The starting design is a 64-residue minibinder that lays its first helix, the following loop and its second strand against the target, barrier-to-autointegration factor from Protostomia.

Target sequence: MSYNNPTTSQKHRDFTSEPMRNKSVNALPGVGGVLGERLKTSGYSKAKNVLGEYLVRDENKASFQGWMKDQVGANQKQSGDTYNSLQEYQRNFL

Starting binder: MKKYKWIEKAFKTKEDLKKFIAKNIDEIKRLKFQSGESKKPDERIKSPSEDYPYALYFRIEVKQ

A model of the two together, with the target as the first chain:
């Protein structure tokens, strides 16, 4: 017990606290079962594949959210949570 | 004391860059992407060329 950060979820803390390695795309905050299946079908089976899309958009949040909406129908909260997790991951590990 | 080196690598396509990331993510530290279309290019990085418009700069640990 110790997860008392009012701006982050447990999934966010889990994802940003260790190397992603080959974790499933479903490990990304904001990506549940429905979005995860859509991402896998689109060729993004692992979190590192989505990291690539985050990186090539020069860390632009709106651009990333637009991509995720267009690609798999993510809403602003879902794509925002994913963006924030990748941004913090980059800060911590990259 | 650990030592690091900075590497700048350029790619012809975003797909090549994404493949490089997926292959090397566990060893890459401190990573920045820059393209010829960037509106705020990082002056510390050589500008991407027309033939290789997508660049990464990143740090890796030098091992003995």
């Amino acid at each position: 017990m110790s997860y008392n950060n009012p701006t982050t979820s447990q999934k966010h803390r889990d994802f940003t606290s260790e190397p992603m390695r080959n974790k499933s795309v479903n490990a990304l905050p904001g990506v549940g079962g429905v979005l995860g299946e859509r991402l896998k079908t689109s060729g993004y089976s692992k979190a590192k594949n989505v990291l690539g899309e985050y990186l090539v958009r020069d860390e632009n949040k709106a651009s990333f959210q637009g991509w995720m909406k267009d690609q798999v129908g993510a809403n602003q909260k879902q794509s925002g949570d994913t963006y924030n997790s990748l941004q913090e991951y980059q800060r911590n590990f990259l | 004391m650990k030592k690091y080196k900075w590497i700048e690598k350029a790619f012809k396509t975003k797909e090549d860059l994404k493949k490089f990331i997926a292959k090397n993510i566990d060893e890459i530290k401190r990573l920045k992407f820059q393209s010829g279309e960037s509106k705020k290019p990082d002056e510390r990085i050589k500008s991407p060329s027309e033939d290789y418009p997508y660049a990464l700069y990143f740090r890796i640990e030098v091992k003995q």

The binder's helix lies along the target's Lys48 to Val56, while its loop reaches the target's Arg21 and terminal Leu94. Nothing here is measured: all structures and effects on binding are computed. Each round changes the binder, and is judged against the parent, the best design so far.

## Round 1

Problem: Binder Lys14 touches target Val56, and Ile21 touches target Leu55. Would I regret ordering isoleucine in place of Lys14 and tryptophan in place of Ile21?

Solution: Probably; predicted binding is far worse, with no reliable pose. Tryptophan may fit poorly against the target helix, though either change could be responsible.

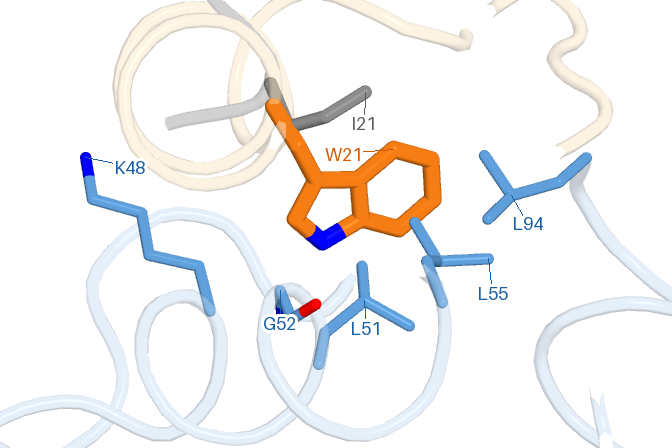
Tryptophan at 21 overlaid on the parent's pose near target Leu51 and Leu55, with the old side chain gray, the new orange and target residues blue. Throughout, dashed lines are the polar contacts of just the one model drawn; the text goes by what most predictions agree on, which may be fewer bonds.

## Round 2

Problem: Binder Lys18 rests on target Gly52, Glu53 and Val56, forming a salt bridge with Glu53; Ile21 meets Leu55. Do asparagine in place of Lys18 and tyrosine in place of Ile21 disrupt association?

Solution: Yes, predicted association suffers badly, and placement becomes uncertain. Asparagine cannot form the salt bridge, which may contribute.

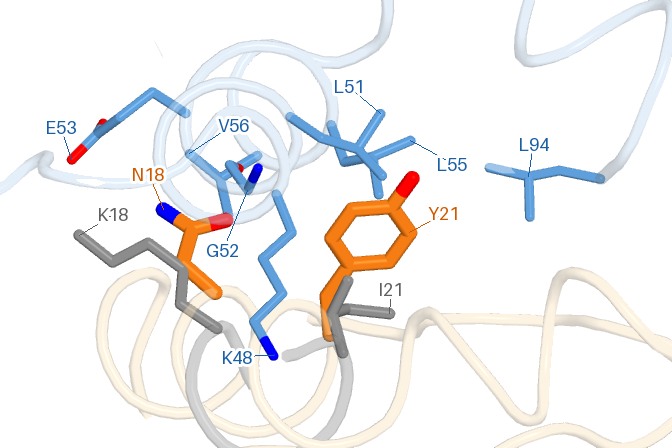
Asn18 and Tyr21 overlaid on the parent's pose near target Glu53 and Leu55.

## Round 3

Problem: Binder Lys32 has no steady contact, while Phe33 covers target Leu55 and Val56. With glutamate in place of Lys32 and asparagine in place of Phe33, is binding better, worse or the same?

Solution: Far worse, by prediction, with no dependable arrangement. Small, polar asparagine probably covers this hydrophobic patch poorly.

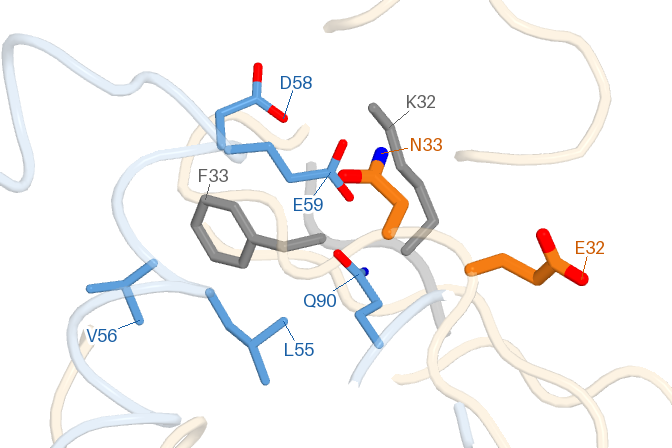
Glu32 and Asn33 overlaid on the parent's pose near target Leu55 and Val56.

## Round 4

Problem: Binder Ile25 contacts target Leu51 and Leu94, and Ile28 grazes Phe93 and Leu94. Are aspartate in place of Ile25 and leucine in place of Ile28 an improvement or a liability?

Solution: A large predicted liability, leaving the docking unresolved. A charge among the target's leucines is plausibly costly.

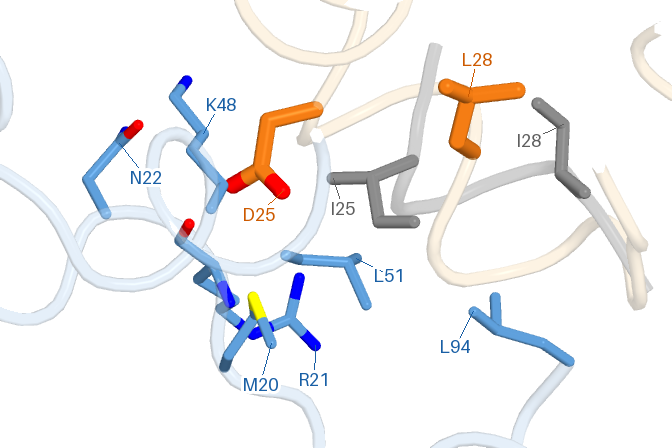
Asp25 and Leu28 overlaid on the parent's pose near target Leu51 and Leu94.

## Round 5

Problem: Binder Lys18 pairs with target Glu53, while Ala22 touches Lys48 and shares a backbone hydrogen bond with it. Do arginine in place of Lys18 and asparagine in place of Ala22 hurt or help?

Solution: They hurt modelled binding greatly, and no convincing pose emerges. Arginine keeps the charge, so shape at 18 or crowding at 22 may matter.

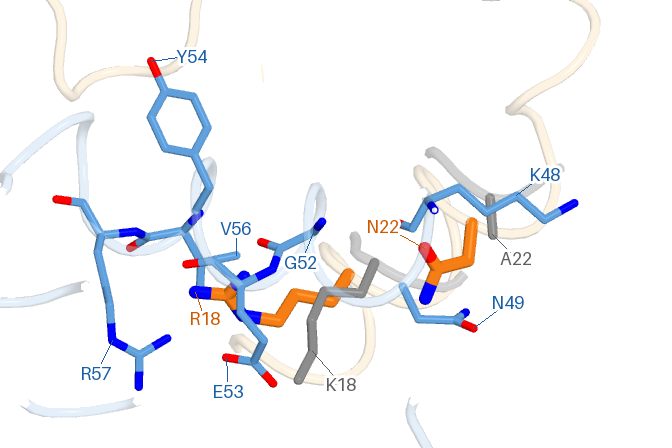
Arg18 and Asn22 overlaid on the parent's pose near target Lys48 and Glu53.

## Round 6

Problem: Binder Ile21 and Phe33 share target Leu55, and Phe33 also meets Val56. Would I regret tyrosine in place of Ile21 and glutamine in place of Phe33?

Solution: Probably; expected binding falls steeply, with no trustworthy placement. Both changes may disturb the packing around Leu55.

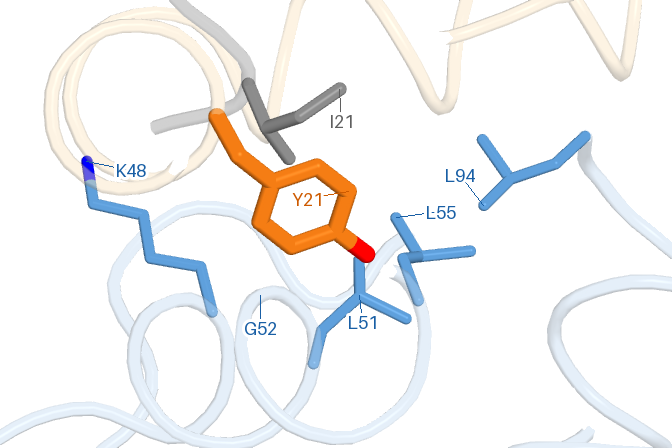
Tyr21 overlaid on the parent's pose near target Leu51 and Leu55.

## Round 7

Problem: Binder Arg30 hydrogen-bonds to target Leu94, backbone to backbone, and Ser38 brushes Asp58. Do methionine in place of Arg30 and tyrosine in place of Ser38 disrupt association?

Solution: Yes, severely in the prediction, which finds no settled pose. The old contacts do not explain it, since methionine could make the same backbone bond.

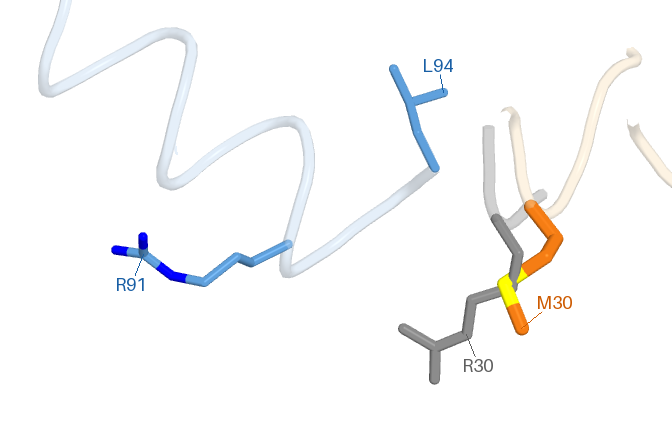
Met30 beside target Arg91 and Leu94.

## Round 8

Problem: Binder Ile25 lies against target Leu51 and Leu94, and Arg30 bonds to Leu94's backbone. With valine in place of Ile25 and aspartate in place of Arg30, is binding better, worse or the same?

Solution: Better, by prediction, and this becomes the parent. Val25 meets target Met20 and Lys48, while Asp30 keeps the backbone bond. Binder Ile21 gains Leu51, and Phe33 loses Leu55. The shorter valine may let the loop reseat, though neither change is tested alone.

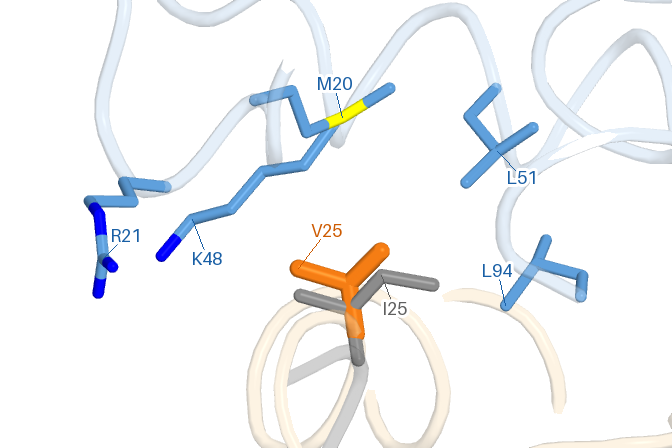
Val25 among target Met20, Lys48, Leu51 and Leu94.

## Round 9

Problem: Binder Lys18 pairs with target Glu53, while Asp26 touches Arg21 and hydrogen-bonds to its backbone. Are leucine in place of Lys18 and leucine in place of Asp26 an improvement or a liability?

Solution: A serious predicted liability, with the binder's position in doubt. Leucine side chains can make neither polar interaction, a likely cause.

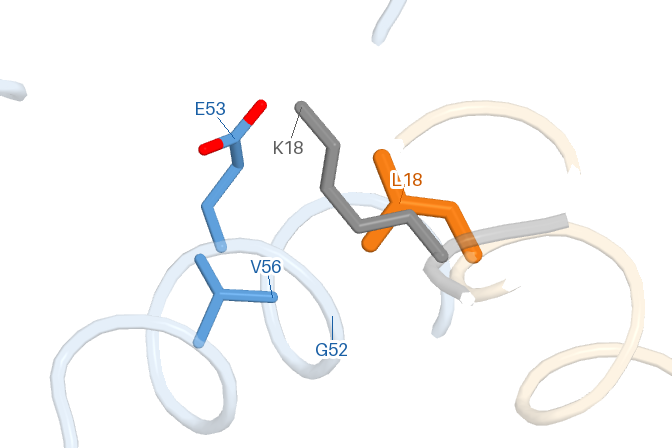
Leu18 beside target Gly52, Glu53 and Val56.

## Round 10

Problem: Binder Leu31 contacts target Leu55 and Leu94, bonding to the latter's backbone; Phe33 now meets Val56 and Asp58. Do asparagine in place of Leu31 and asparagine in place of Phe33 hurt or help?

Solution: They hurt computed binding sharply, leaving no credible pose. Two polar amides probably suit the hydrophobic surface poorly.

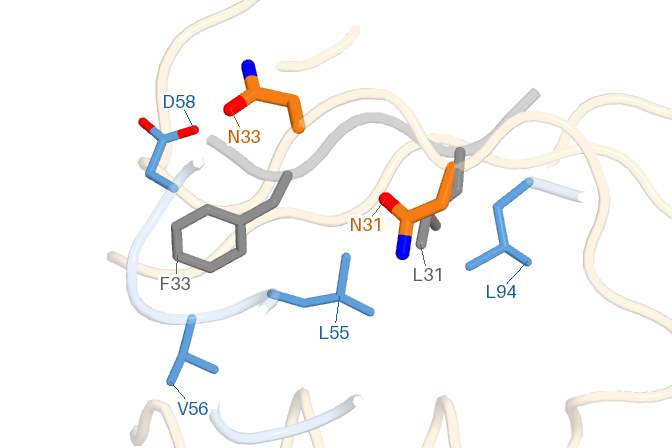
Asn31 and Asn33 overlaid on the parent's pose near target Leu55, Val56 and Leu94.

## Round 11

Problem: Binder Asp26 and Asp30 bond to the backbones of target Arg21 and Leu94, respectively. Would I regret tyrosine in place of Asp26 and glutamine in place of Asp30?

Solution: Probably; predicted binding is much worse and the docking uncertain. A short, acidic side chain may suit Arg21 better than a bulky ring.

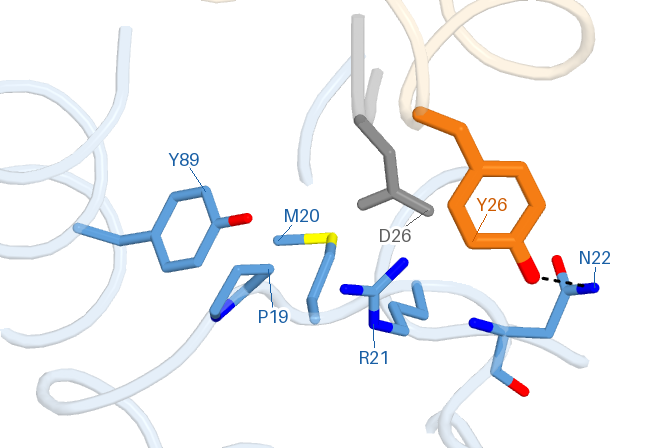
Tyr26 near target Met20, Arg21 and Tyr89.

## Round 12

Problem: Binder Leu31 rests on target Leu55 and Leu94, and Phe33 on Val56 and Asp58. Do alanine in place of Leu31 and lysine in place of Phe33 disrupt association?

Solution: Yes, modelled association drops greatly, without a reliable arrangement. Lost hydrophobic cover may outweigh any attraction between lysine and Asp58.

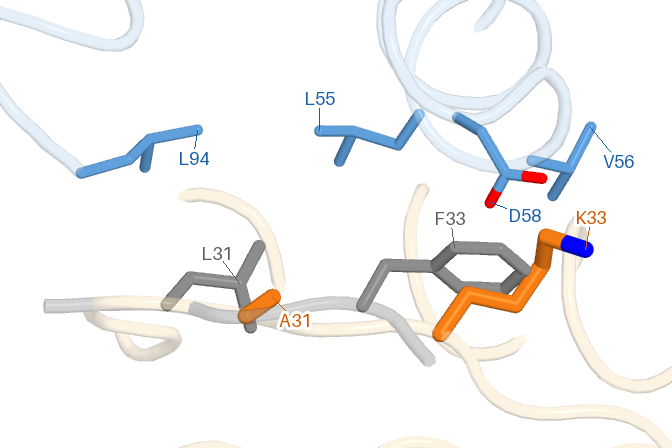
Ala31 and Lys33 near target Leu55, Val56, Asp58 and Leu94.

## Round 13

Problem: Binder Ile21 touches target Leu51 and Leu55, and Asp26 holds Arg21. With tyrosine in place of Ile21 and valine in place of Asp26, is binding better, worse or the same?

Solution: Far worse as computed, with no clear placement. Tyrosine may again fit poorly, and valine's side chain cannot hydrogen-bond.

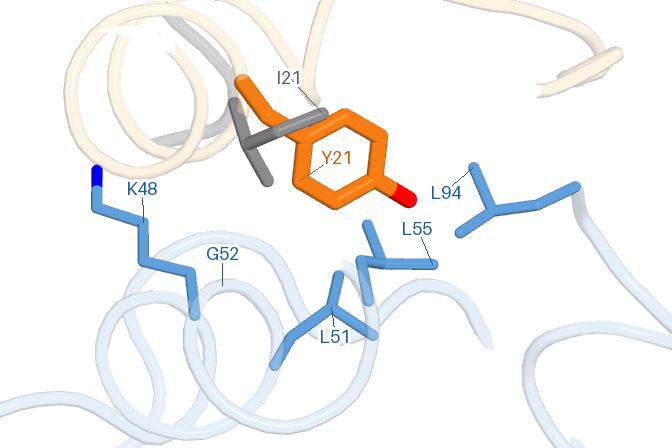
Tyr21 overlaid on the parent's pose near target Leu51, Gly52 and Leu55.

## Round 14

Problem: Binder Ile21 meets target Leu51 and Leu55, and Ala22 sits against Lys48. Are leucine in place of Ile21 and aspartate in place of Ala22 an improvement or a liability?

Solution: A major predicted liability, with no dependable pose. Leucine matches isoleucine's size, so branching at 21 or tight space at 22 may be the issue.

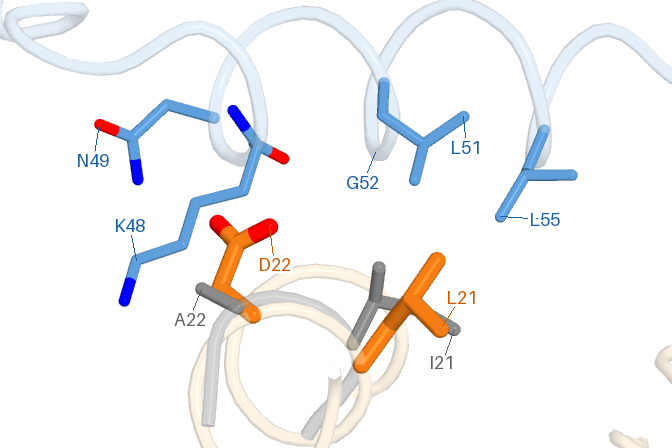
Leu21 and Asp22 overlaid on the parent's pose near target Lys48 and Leu55.

## Round 15

Problem: Binder loop residues Gly36 and Glu43 make no steady contact with the target. Do leucine in place of Gly36 and lysine in place of Glu43 hurt or help?

Solution: They help predicted binding, and both carry forward. Neither new residue steadily touches the target, so contacts leave the gain unexplained.

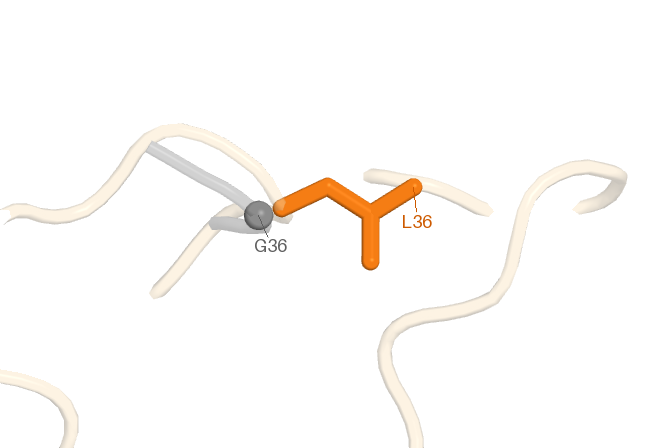
Leu36, with no target residue close enough to draw.

## Round 16

Problem: Binder Leu17 skims target Val56, and Ile28 rests on Leu94. Would I regret alanine in place of Leu17 and valine in place of Ile28?

Solution: No, predicted binding improves, and both are kept. Ala17 has no steady contact, and Val28 only grazes target Phe93 and Leu94. Binder Ile21 trades Leu51 for Gly52, Phe33 regains Leu55, and Leu31 stops packing against Leu55 and Leu94. The smaller side chains may let the binder settle differently.

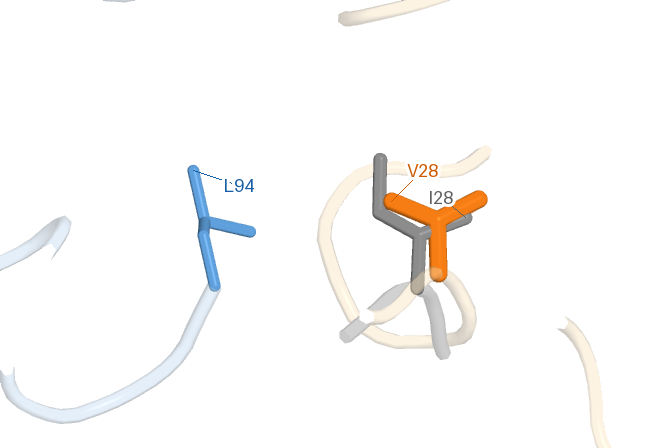
Val28 beside target Leu94.

## What the predictions favor

The best design carries Ala17, Val25, Val28, Asp30, Leu36 and Lys43. It has a confidently modelled interface and far better predicted binding than the start.

Final binder: MKKYKWIEKAFKTKEDAKKFIAKNVDEVKDLKFQSLESKKPDKRIKSPSEDYPYALYFRIEVKQ

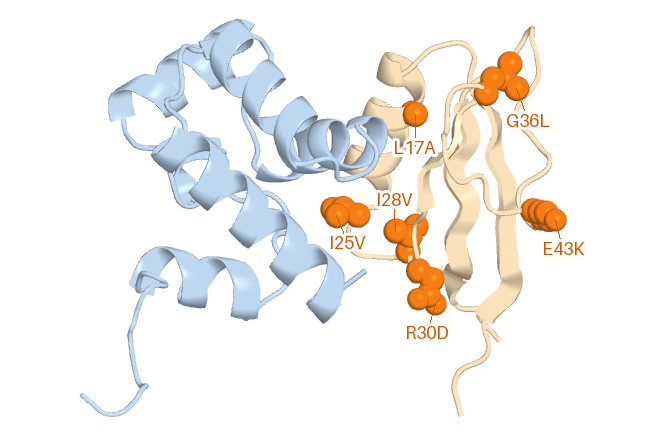
The final complex, target pale blue and binder pale orange, with side chains that differ from the start as orange spheres.

Changes come in pairs, so individual preferences remain inferences. The predictions favor hydrophobic cover for the target's Gly52, Leu55 and Val56, led by binder Ile21 and Phe33, with Lys14 also touching Val56. They favor small side chains against target Lys48: alanine at 22, and valine at 25, which also meets Met20. At the edges, they favor binder Lys18 pairing with target Glu53, and binder Asp26 bonding to target Arg21's backbone.

They argue against aromatic rings at binder position 21, larger polar residues at 22, a negative charge at 25, polar residues at 33, and replacing Lys18 or Asp26 with hydrophobic side chains.